Interviewer: The target is a type II toxin-antitoxin system HicB family antitoxin from Paenibacillaceae, possibly just one domain of it: KMSDGAFLYPAVIEHSTDGFSIYFPDFPGTAVLHSSESNAILNAKSLLISRLVELTYKNEQLPPPTPAKDIELYNSTDRIVYIECNILPYLEGHKNKSVTVNCTVPMWMRDAGKELGINFSLVLQQGLKDALKM

The starting nanobody, numbered sequentially along its chain, is: QVQLQESGGGLVQAGGSLRLSCAASGRIPSINFFGWFRQAPGTEREFVAAINYAFGSTYYADSVKGRFTISIDKAKNTVYLQMNSLKPEDTAVYYCAATRSQALLGDYDYWGQGTQVTVSS

Folding the sequences together gives this model.
Amino acid sequence: KMSDGAFLYPAVIEHSTDGFSIYFPDFPGTAVLHSSESNAILNAKSLLISRLVELTYKNEQLPPPTPAKDIELYNSTDRIVYIECNILPYLEGHKNKSVTVNCTVPMWMRDAGKELGINFSLVLQQGLKDALKM
Amino acid sequence: QVQLQESGGGLVQAGGSLRLSCAASGRIPSINFFGWFRQAPGTEREFVAAINYAFGSTYYADSVKGRFTISIDKAKNTVYLQMNSLKPEDTAVYYCAATRSQALLGDYDYWGQGTQVTVSS
């Protein structure tokens, strides 16, 4: 049990010829499937954040993490990993606060974007949402 | 106990479509996933698609993404697999399955008898 919006939950990684699947025993109905283990883990983290944020906004009690010793594994290739996340950046007060981000782009992108009247902040926000799996 | 009965298999030309149905009967107290698996002669059974009963989320093997769609009619407890743009490599016996566990790729608790799908070139 962590403070300041930080959480740690166990997840089960399944591996077969069909790829990697990850689920959280404490959150029924959560699962991700991907051919790459690293991408499956990233997607699982995004899913965990989404579930915790949803429960928080509904003012529902968050389930206490199940101890690893109490988690039932069904196949010899199954592994337990702990996934840590912080939901504070995704809560309403932090989500709606705008801040400046300094970045650089190739000159042709800046010049073409200015020519077309592109709003760089909105494009950056959409790119970040995609990268964050939101 | 849950019993699963597949239907809708058959012979179809490459590029064609078929829709498989899986009627679930008996008691279904806490099914987590309904899934479709397939097995061609001389190969291991492979995962095709699954749907979470409570939440409706769907999962697909890479080989069928964009071509197959799993859905469920909860009022009829019937799971469907719409198969479009069929290829000869889709030829297999297709099995409907259901599990109470959270293990998407684990052993499912209940299995149908299978329905043959044959895709000719």
């Amino acid at each position: 049990k962590m403070s300041d919006g930080a959480f740690l939950y166990p997840a089960v990684i399944e591996h077969s010829t069909d790829g990697f699947s990850i689920y959280f025993p404490d959150f029924p109905g959560t699962a991700v499937l991907h051919s790459s283990e690293s991408n499956a883990i990233l997607n699982a983290k995004s899913l965990l954040i989404s579930r915790l944020v949803e429960l928080t906004y509904k003012n529902e009690q968050l389930p206490p993490p199940t101890p690893a010793k109490d988690i039932e594994l069904y196949n010899s290739t199954d592994r337990i990993v702990y996934i840590e996340c912080n939901i504070l950046p995704y809560l309403e007060g932090h989500k709606n606060k705008s801040v400046t981000v300094n970045c650089t782009v190739p000159m042709w992108m800046r010049d073409a974007g200015k020519e077309l009247g592109i709003n760089f902040s909105l494009v950056l926000q959409q790119g970040l949402k995609d990268a964050l799996k939101m | 106990q849950v019993q699963l009965q597949e239907s809708g298999g058959g012979l179809v030309q490459a590029g064609g479509s078929l829709r498989l149905s899986c009627a679930a009967s008996g008691r279904i107290p806490s099914i987590n996933f309904f899934g479709w698996f397939r097995q061609a002669p001389g190969t291991e059974r492979e995962f095709v698609a699954a749907i979470n009963y409570a939440f409706g989320s769907t999962y697909y093997a890479d080989s069928v993404k964009g071509r197959f769609t799993i859905s469920i009619d909860k009022a009829k407890n019937t799971v469907y697999l719409q198969m479009n743009s069929l290829k000869p490599e889709d030829t297999a016996v297709y099995y409907c399955a259901a599990t109470r566990s959270q293990a998407l790729l684990g052993d499912y608790d209940y299995w149908g008898q299978g329905t043959q799908v044959t895709v000719s070139s």

Designer: Every structure and binding outcome here is a prediction from a modeled interface, not a measurement.

Interviewer: What does F33Y+Q102E do to the nanobody?

Designer: It is predicted to diminish binding. In CDR1, Y33 only grazes target A31, as F33 does, and also brushes G29. In CDR3, Q102 rests against target Y23 and hydrogen-bonds to the F24 backbone. E102 keeps Y23, reaches P28 and bonds to the G29 backbone instead. A charge with no compensating partner may be costly there, but this mutant cannot separate the edits.

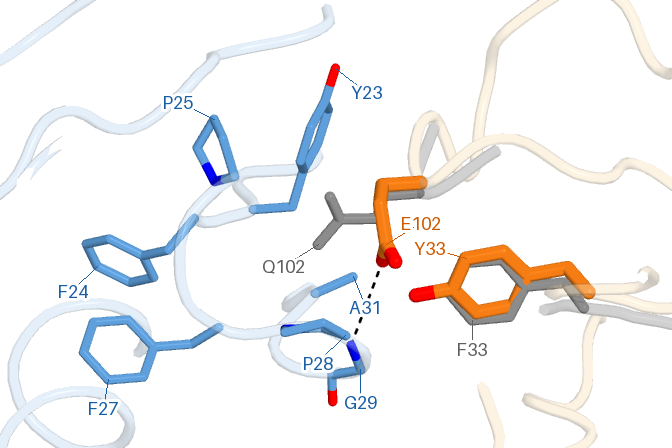
Q102E and F33Y are shown near target Y23, F24, P28, G29 and A31, with old side chains gray, new ones orange and target residues blue. Each close-up shows one of several predicted models, with close polar atoms joined by dashes; some don't hold up in repeat predictions, and the text doesn't count them.

Interviewer: How about A103S, in CDR3?

Designer: Predicted affinity is higher, and this mutant becomes the reference, the design that later edits build on. A103 lies against target Y23 and Y74. Serine keeps Y74 and adds hydrogen bonds to target E14 and N75. Its small hydroxyl seems to suit these polar neighbors, outweighing the loss of the Y23 contact and of the backbone bond from binder G106 to E14.

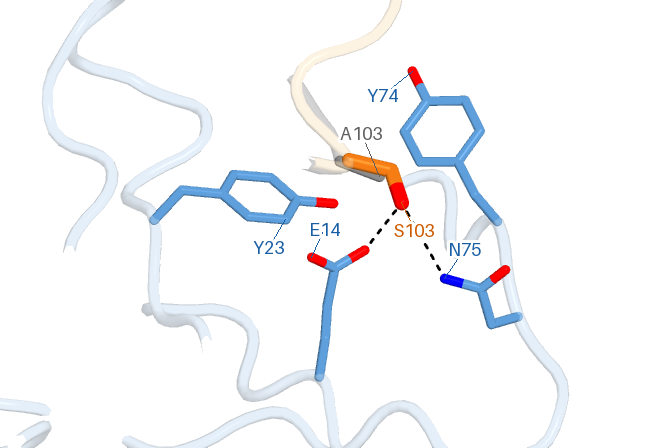
A103S is shown with target E14, Y23, Y74 and N75.

Interviewer: And Q102L, next door?

Designer: It scores far below the reference. Leucine cannot make glutamine's side-chain hydrogen bonds, and its branched shape may fit poorly beside target Y23. The mutant has no reliable modeled pose, so the cause stays uncertain. Q102 remains.

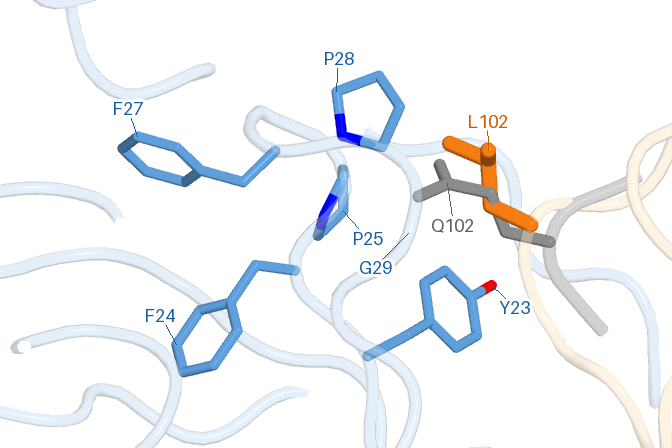
Q102L is overlaid on the reference pose, near target Y23, F24 and P28.

Interviewer: What comes of N32Y+S57N?

Designer: The pair is predicted to stabilize the complex, and both edits enter the reference. Neither original residue has a lasting hold on the target. Now Y32, in CDR1, hydrogen-bonds to the backbone of target G29, while N57, in CDR2, just skims that residue. Tyrosine's longer reach is a plausible explanation, though the edits arrive together.

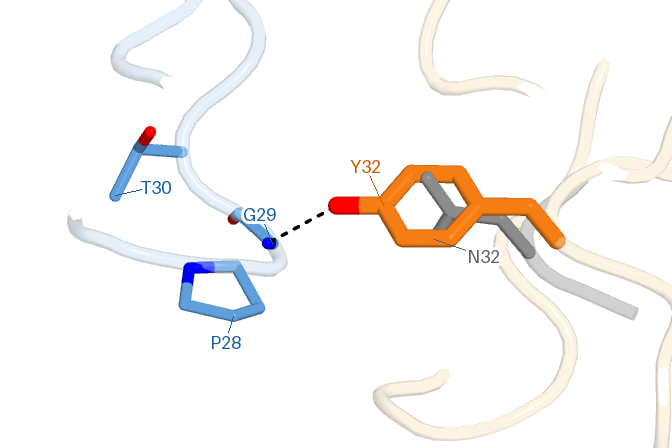
N32Y is shown beside target P28, G29 and T30.

Interviewer: What happens with L104I in CDR3?

Designer: Predicted affinity is lower, so leucine stays. Both residues make a backbone hydrogen bond to target E14, but only leucine nestles against S21 and L33 on the target's strands. Isoleucine branches closer to the backbone and apparently cannot cover the same surface, despite being similarly hydrophobic.

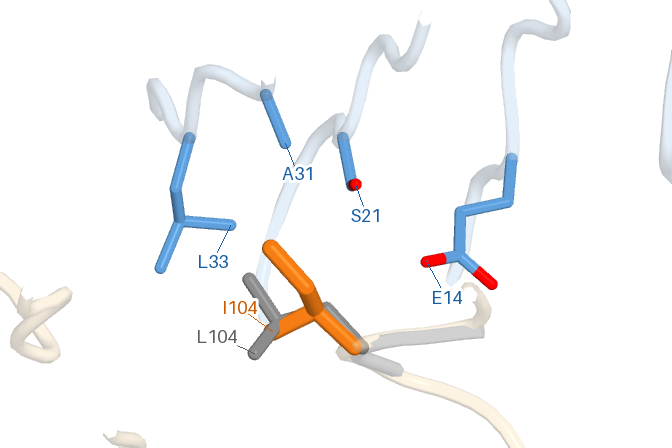
L104I is shown with target E14, S21, A31 and L33.

Interviewer: How does Y32R+S103R fare?

Designer: It is predicted to diminish binding sharply, and neither edit is kept. R32 gives up the bond to target G29 and only brushes P28 and G29. R103 forms a salt bridge with target E14 and leans on Y23 and Y74, but loses serine's bond to N75.

Binder Q102 and L105 gain contacts, while framework F47 loses its backbone bond to target D18, F55 leaves P28, and S101 leaves Y74. Arginine's bulk may unsettle the surrounding interface, although either edit could be responsible.

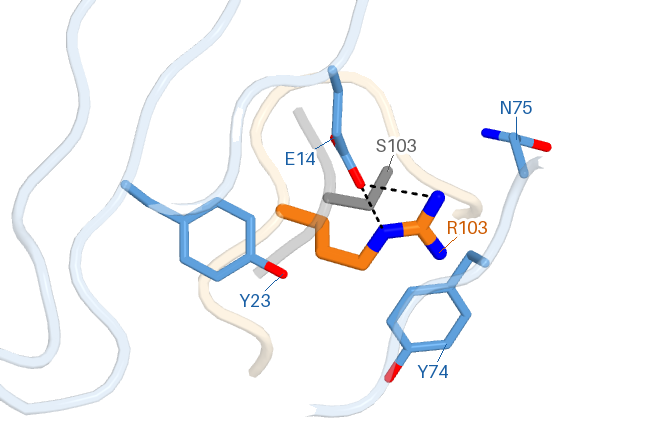
S103R is shown among target E14, Y23, Y74 and N75.

Interviewer: What about Y59R, in CDR2?

Designer: This mutant scores far below the reference, which keeps Y59. The tyrosine hydrogen-bonds to the backbone of target A31 and lies against A31 and L33. A flexible, charged arginine is probably a poor substitute for a ring on that nonpolar patch, but no dependable pose emerges to show it.

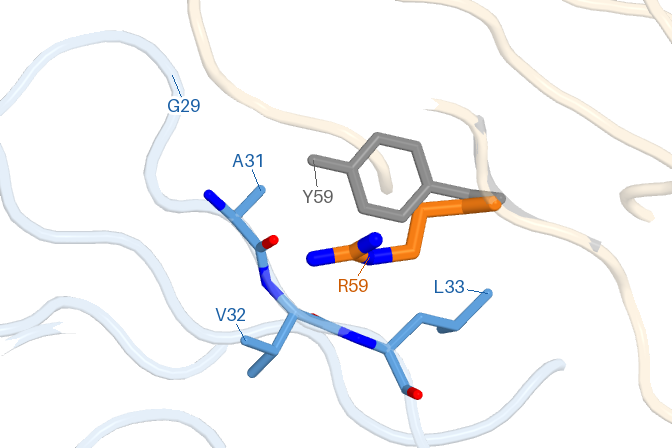
Y59R is overlaid on the reference pose, beside target G29, A31, V32 and L33.

Interviewer: And I28T, in CDR1?

Designer: Predicted affinity is essentially unchanged. Neither isoleucine nor threonine makes a persistent contact with the target, which probably explains why a more polar side chain matters so little here. The reference keeps I28.

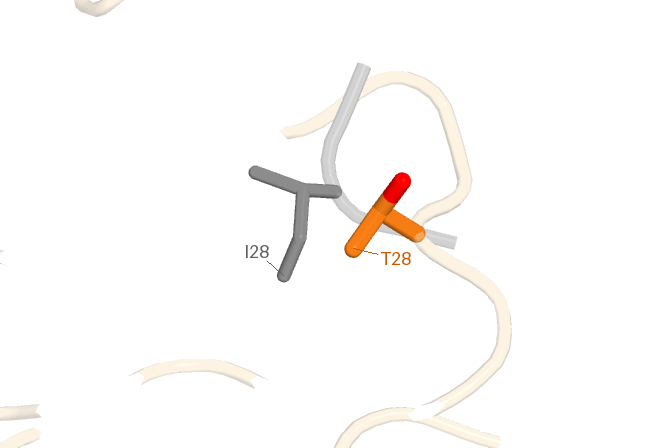
I28T is shown with no target residue close enough to be drawn.

Interviewer: What does F33Y+Q102P give?

Designer: It is predicted to boost binding and becomes the new reference. In the outgoing reference, Q102 simply rests on target Y23, whereas P102 sits against both Y23 and Y74. Proline's compact ring suits aromatic faces and may also steady CDR3. Y33 still only grazes target A31, while binder Y59 gains contact with V32.

Since F33Y also appears in the lower-scoring mutant with E102, the choice at 102 looks important. And since proline has no side-chain hydrogen bond to offer, leucine's trouble there is more likely one of shape.

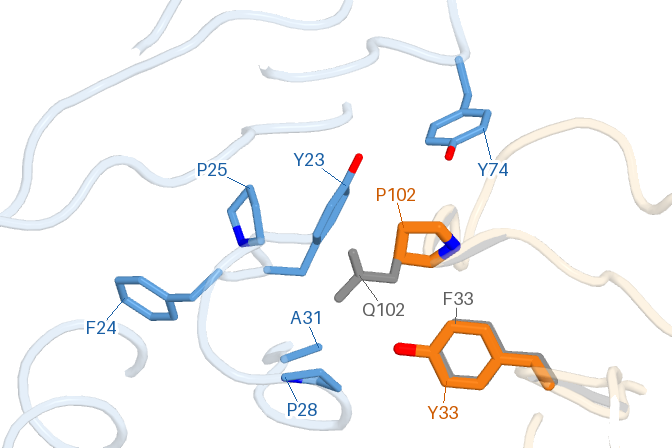
Q102P and F33Y are shown with target Y23, F24, P25, P28, A31 and Y74.

Interviewer: How does N57D+S103R compare?

Designer: The model predicts a strongly destabilized complex, so the reference stands. D57 swaps a light touch on target G29 for a salt bridge with target R51. R103 again pairs with E14 and lies against Y23 and Y74, giving up the N75 bond. The G29 backbone bond passes from binder Y32 to Y33, and Y32 settles against P28.

As in the earlier R103 mutant, binder F47 loses its bond to D18 and F55 loses P28. That repetition suggests crowding by arginine, though it is never tested alone. The new salt bridges do not make up for the disruption.

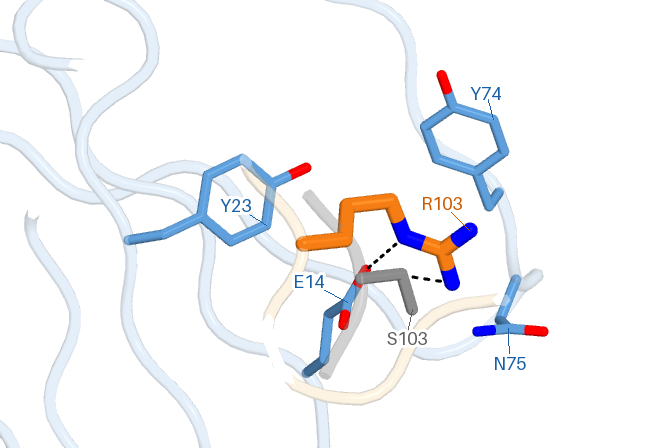
S103R is shown next to target E14, Y23, Y74 and N75.

Interviewer: What if 57 returns to serine, with N57S?

Designer: It scores about level with the reference, and N57 stays. Either side chain only skims target G29. This suggests that Y32 supplies most of the predicted gain from N32Y+S57N.

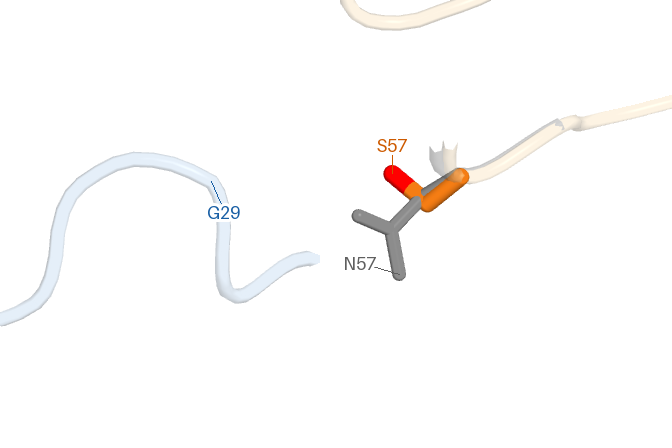
N57S is shown beside target G29.

Interviewer: What is the result for Y32N+Y59W?

Designer: Predicted affinity is much lower, and both tyrosines stay. Returning 32 to asparagine removes the bond to target G29. W59 preserves the A31 backbone bond and the contacts with A31 and L33, but misses V32, and binder F55 loses P28. The larger ring may fit less well, though its effect cannot be separated from the loss of Y32.

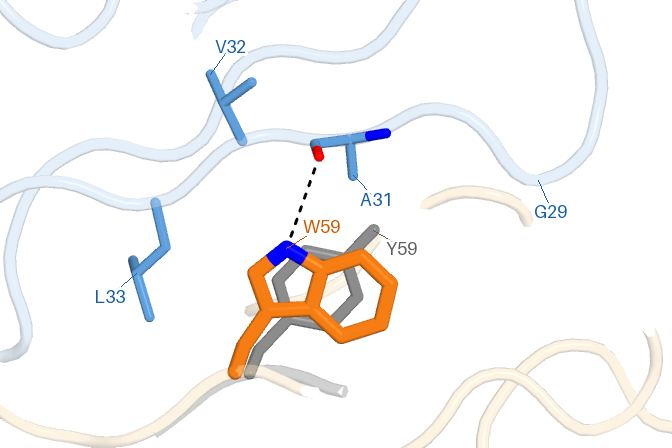
Y59W is shown with target G29, A31, V32 and L33.

Interviewer: And Y32L+N57I?

Designer: That pair is predicted to destabilize the complex severely and is not kept. Leucine lacks the hydroxyl that lets tyrosine bond to the target G29 backbone, and isoleucine puts a branched, nonpolar group near the same loop. Either could hurt, and without a trustworthy pose the new contacts are unknown.

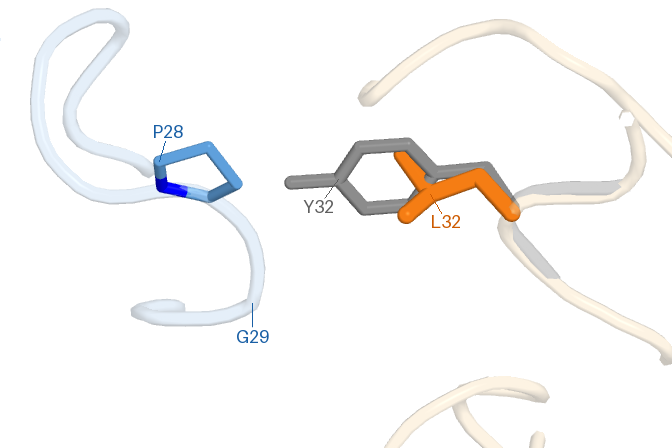
Y32L is overlaid on the reference pose, near target P28 and G29.

Interviewer: What does S101I do in CDR3?

Designer: It scores far below the reference, so serine is retained. S101 sits against target Y74, but I101 finds no stable partner. The binder shifts its pose, and its Y59 loses target V32. A larger, branched side chain seems hard to accommodate here, even next to an aromatic residue.

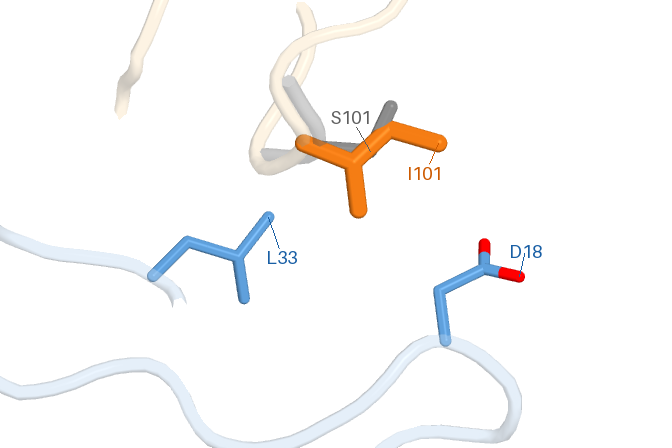
S101I is shown with the old binder laid onto the new pose, alongside target D18 and L33.

Interviewer: How about L104R?

Designer: The edit is predicted to diminish binding greatly, and L104 remains. Target E14 might look like a partner for arginine, but leucine bonds to it through the backbone, while its side chain covers S21 and L33. No convincing pose is found for the mutant. Taken with L104I, the result suggests a site that needs both leucine's shape and its nonpolar character.

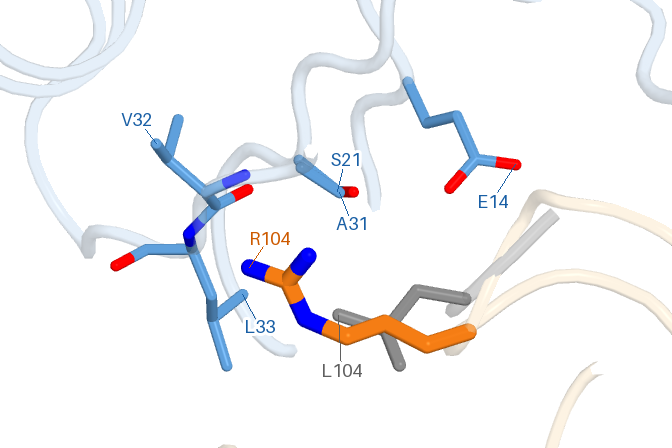
L104R is overlaid on the reference pose, with target E14, S21, A31, V32 and L33.

Interviewer: And Y33F, in CDR1?

Designer: Predicted affinity is lower, so Y33 stays. Both rings only graze target A31, so their direct contacts do not explain the difference. With phenylalanine, however, binder Y59 loses target V32, hinting that the hydroxyl helps indirectly. This edit isolates position 33 and shows that tyrosine contributes when P102 is present.

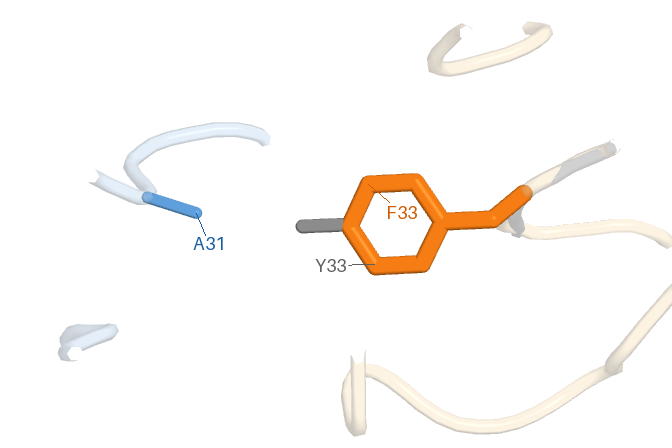
Y33F is shown beside target A31.

Interviewer: Which design comes out best overall?

Designer: The one carrying N32Y+F33Y+S57N+Q102P+A103S. It scores far above the starting nanobody, and its interface is predicted with confidence. Its sequence is: QVQLQESGGGLVQAGGSLRLSCAASGRIPSIYYFGWFRQAPGTEREFVAAINYAFGNTYYADSVKGRFTISIDKAKNTVYLQMNSLKPEDTAVYYCAATRSPSLLGDYDYWGQGTQVTVSS

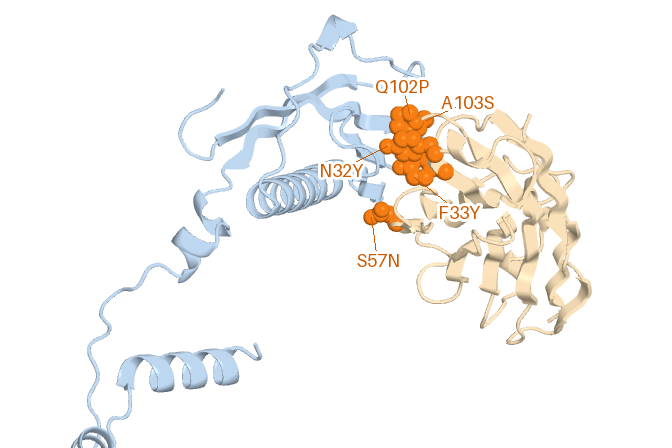
The whole final complex is shown with the target pale blue, the binder pale orange and the side chains that differ from the start as orange spheres.

Interviewer: So what does this target want from a binder?

Designer: The predictions favor a closely fitting CDR3. That means a small serine at 101 and a compact proline at 102 against the target's Y74 and Y23 rings, and serine at 103 bonding to E14 and N75. Binder L104 and L105 cover target S21 and L33 while their backbones bond to E14.

Outside CDR3, they favor tyrosines: binder Y32 for the target's G29 backbone, Y59 for the A31 to L33 strand, and Y33 in apparent support. Binder F47 holds target D18 and L33, F55 covers P28 and G29, and framework D62 bonds to S35, though none of these is varied. Neither is framework E46, which sits near the like charge of target D18. Binder positions 28 and 57 tolerate the small polar swaps tried alone.

The predictions argue against isoleucine at 101 or 104, leucine at 102, and arginine at 59, 104 and probably 103. On this surface, they favor snug shapes and well-placed hydrogen bonds over added bulk or charge, even when a salt bridge forms.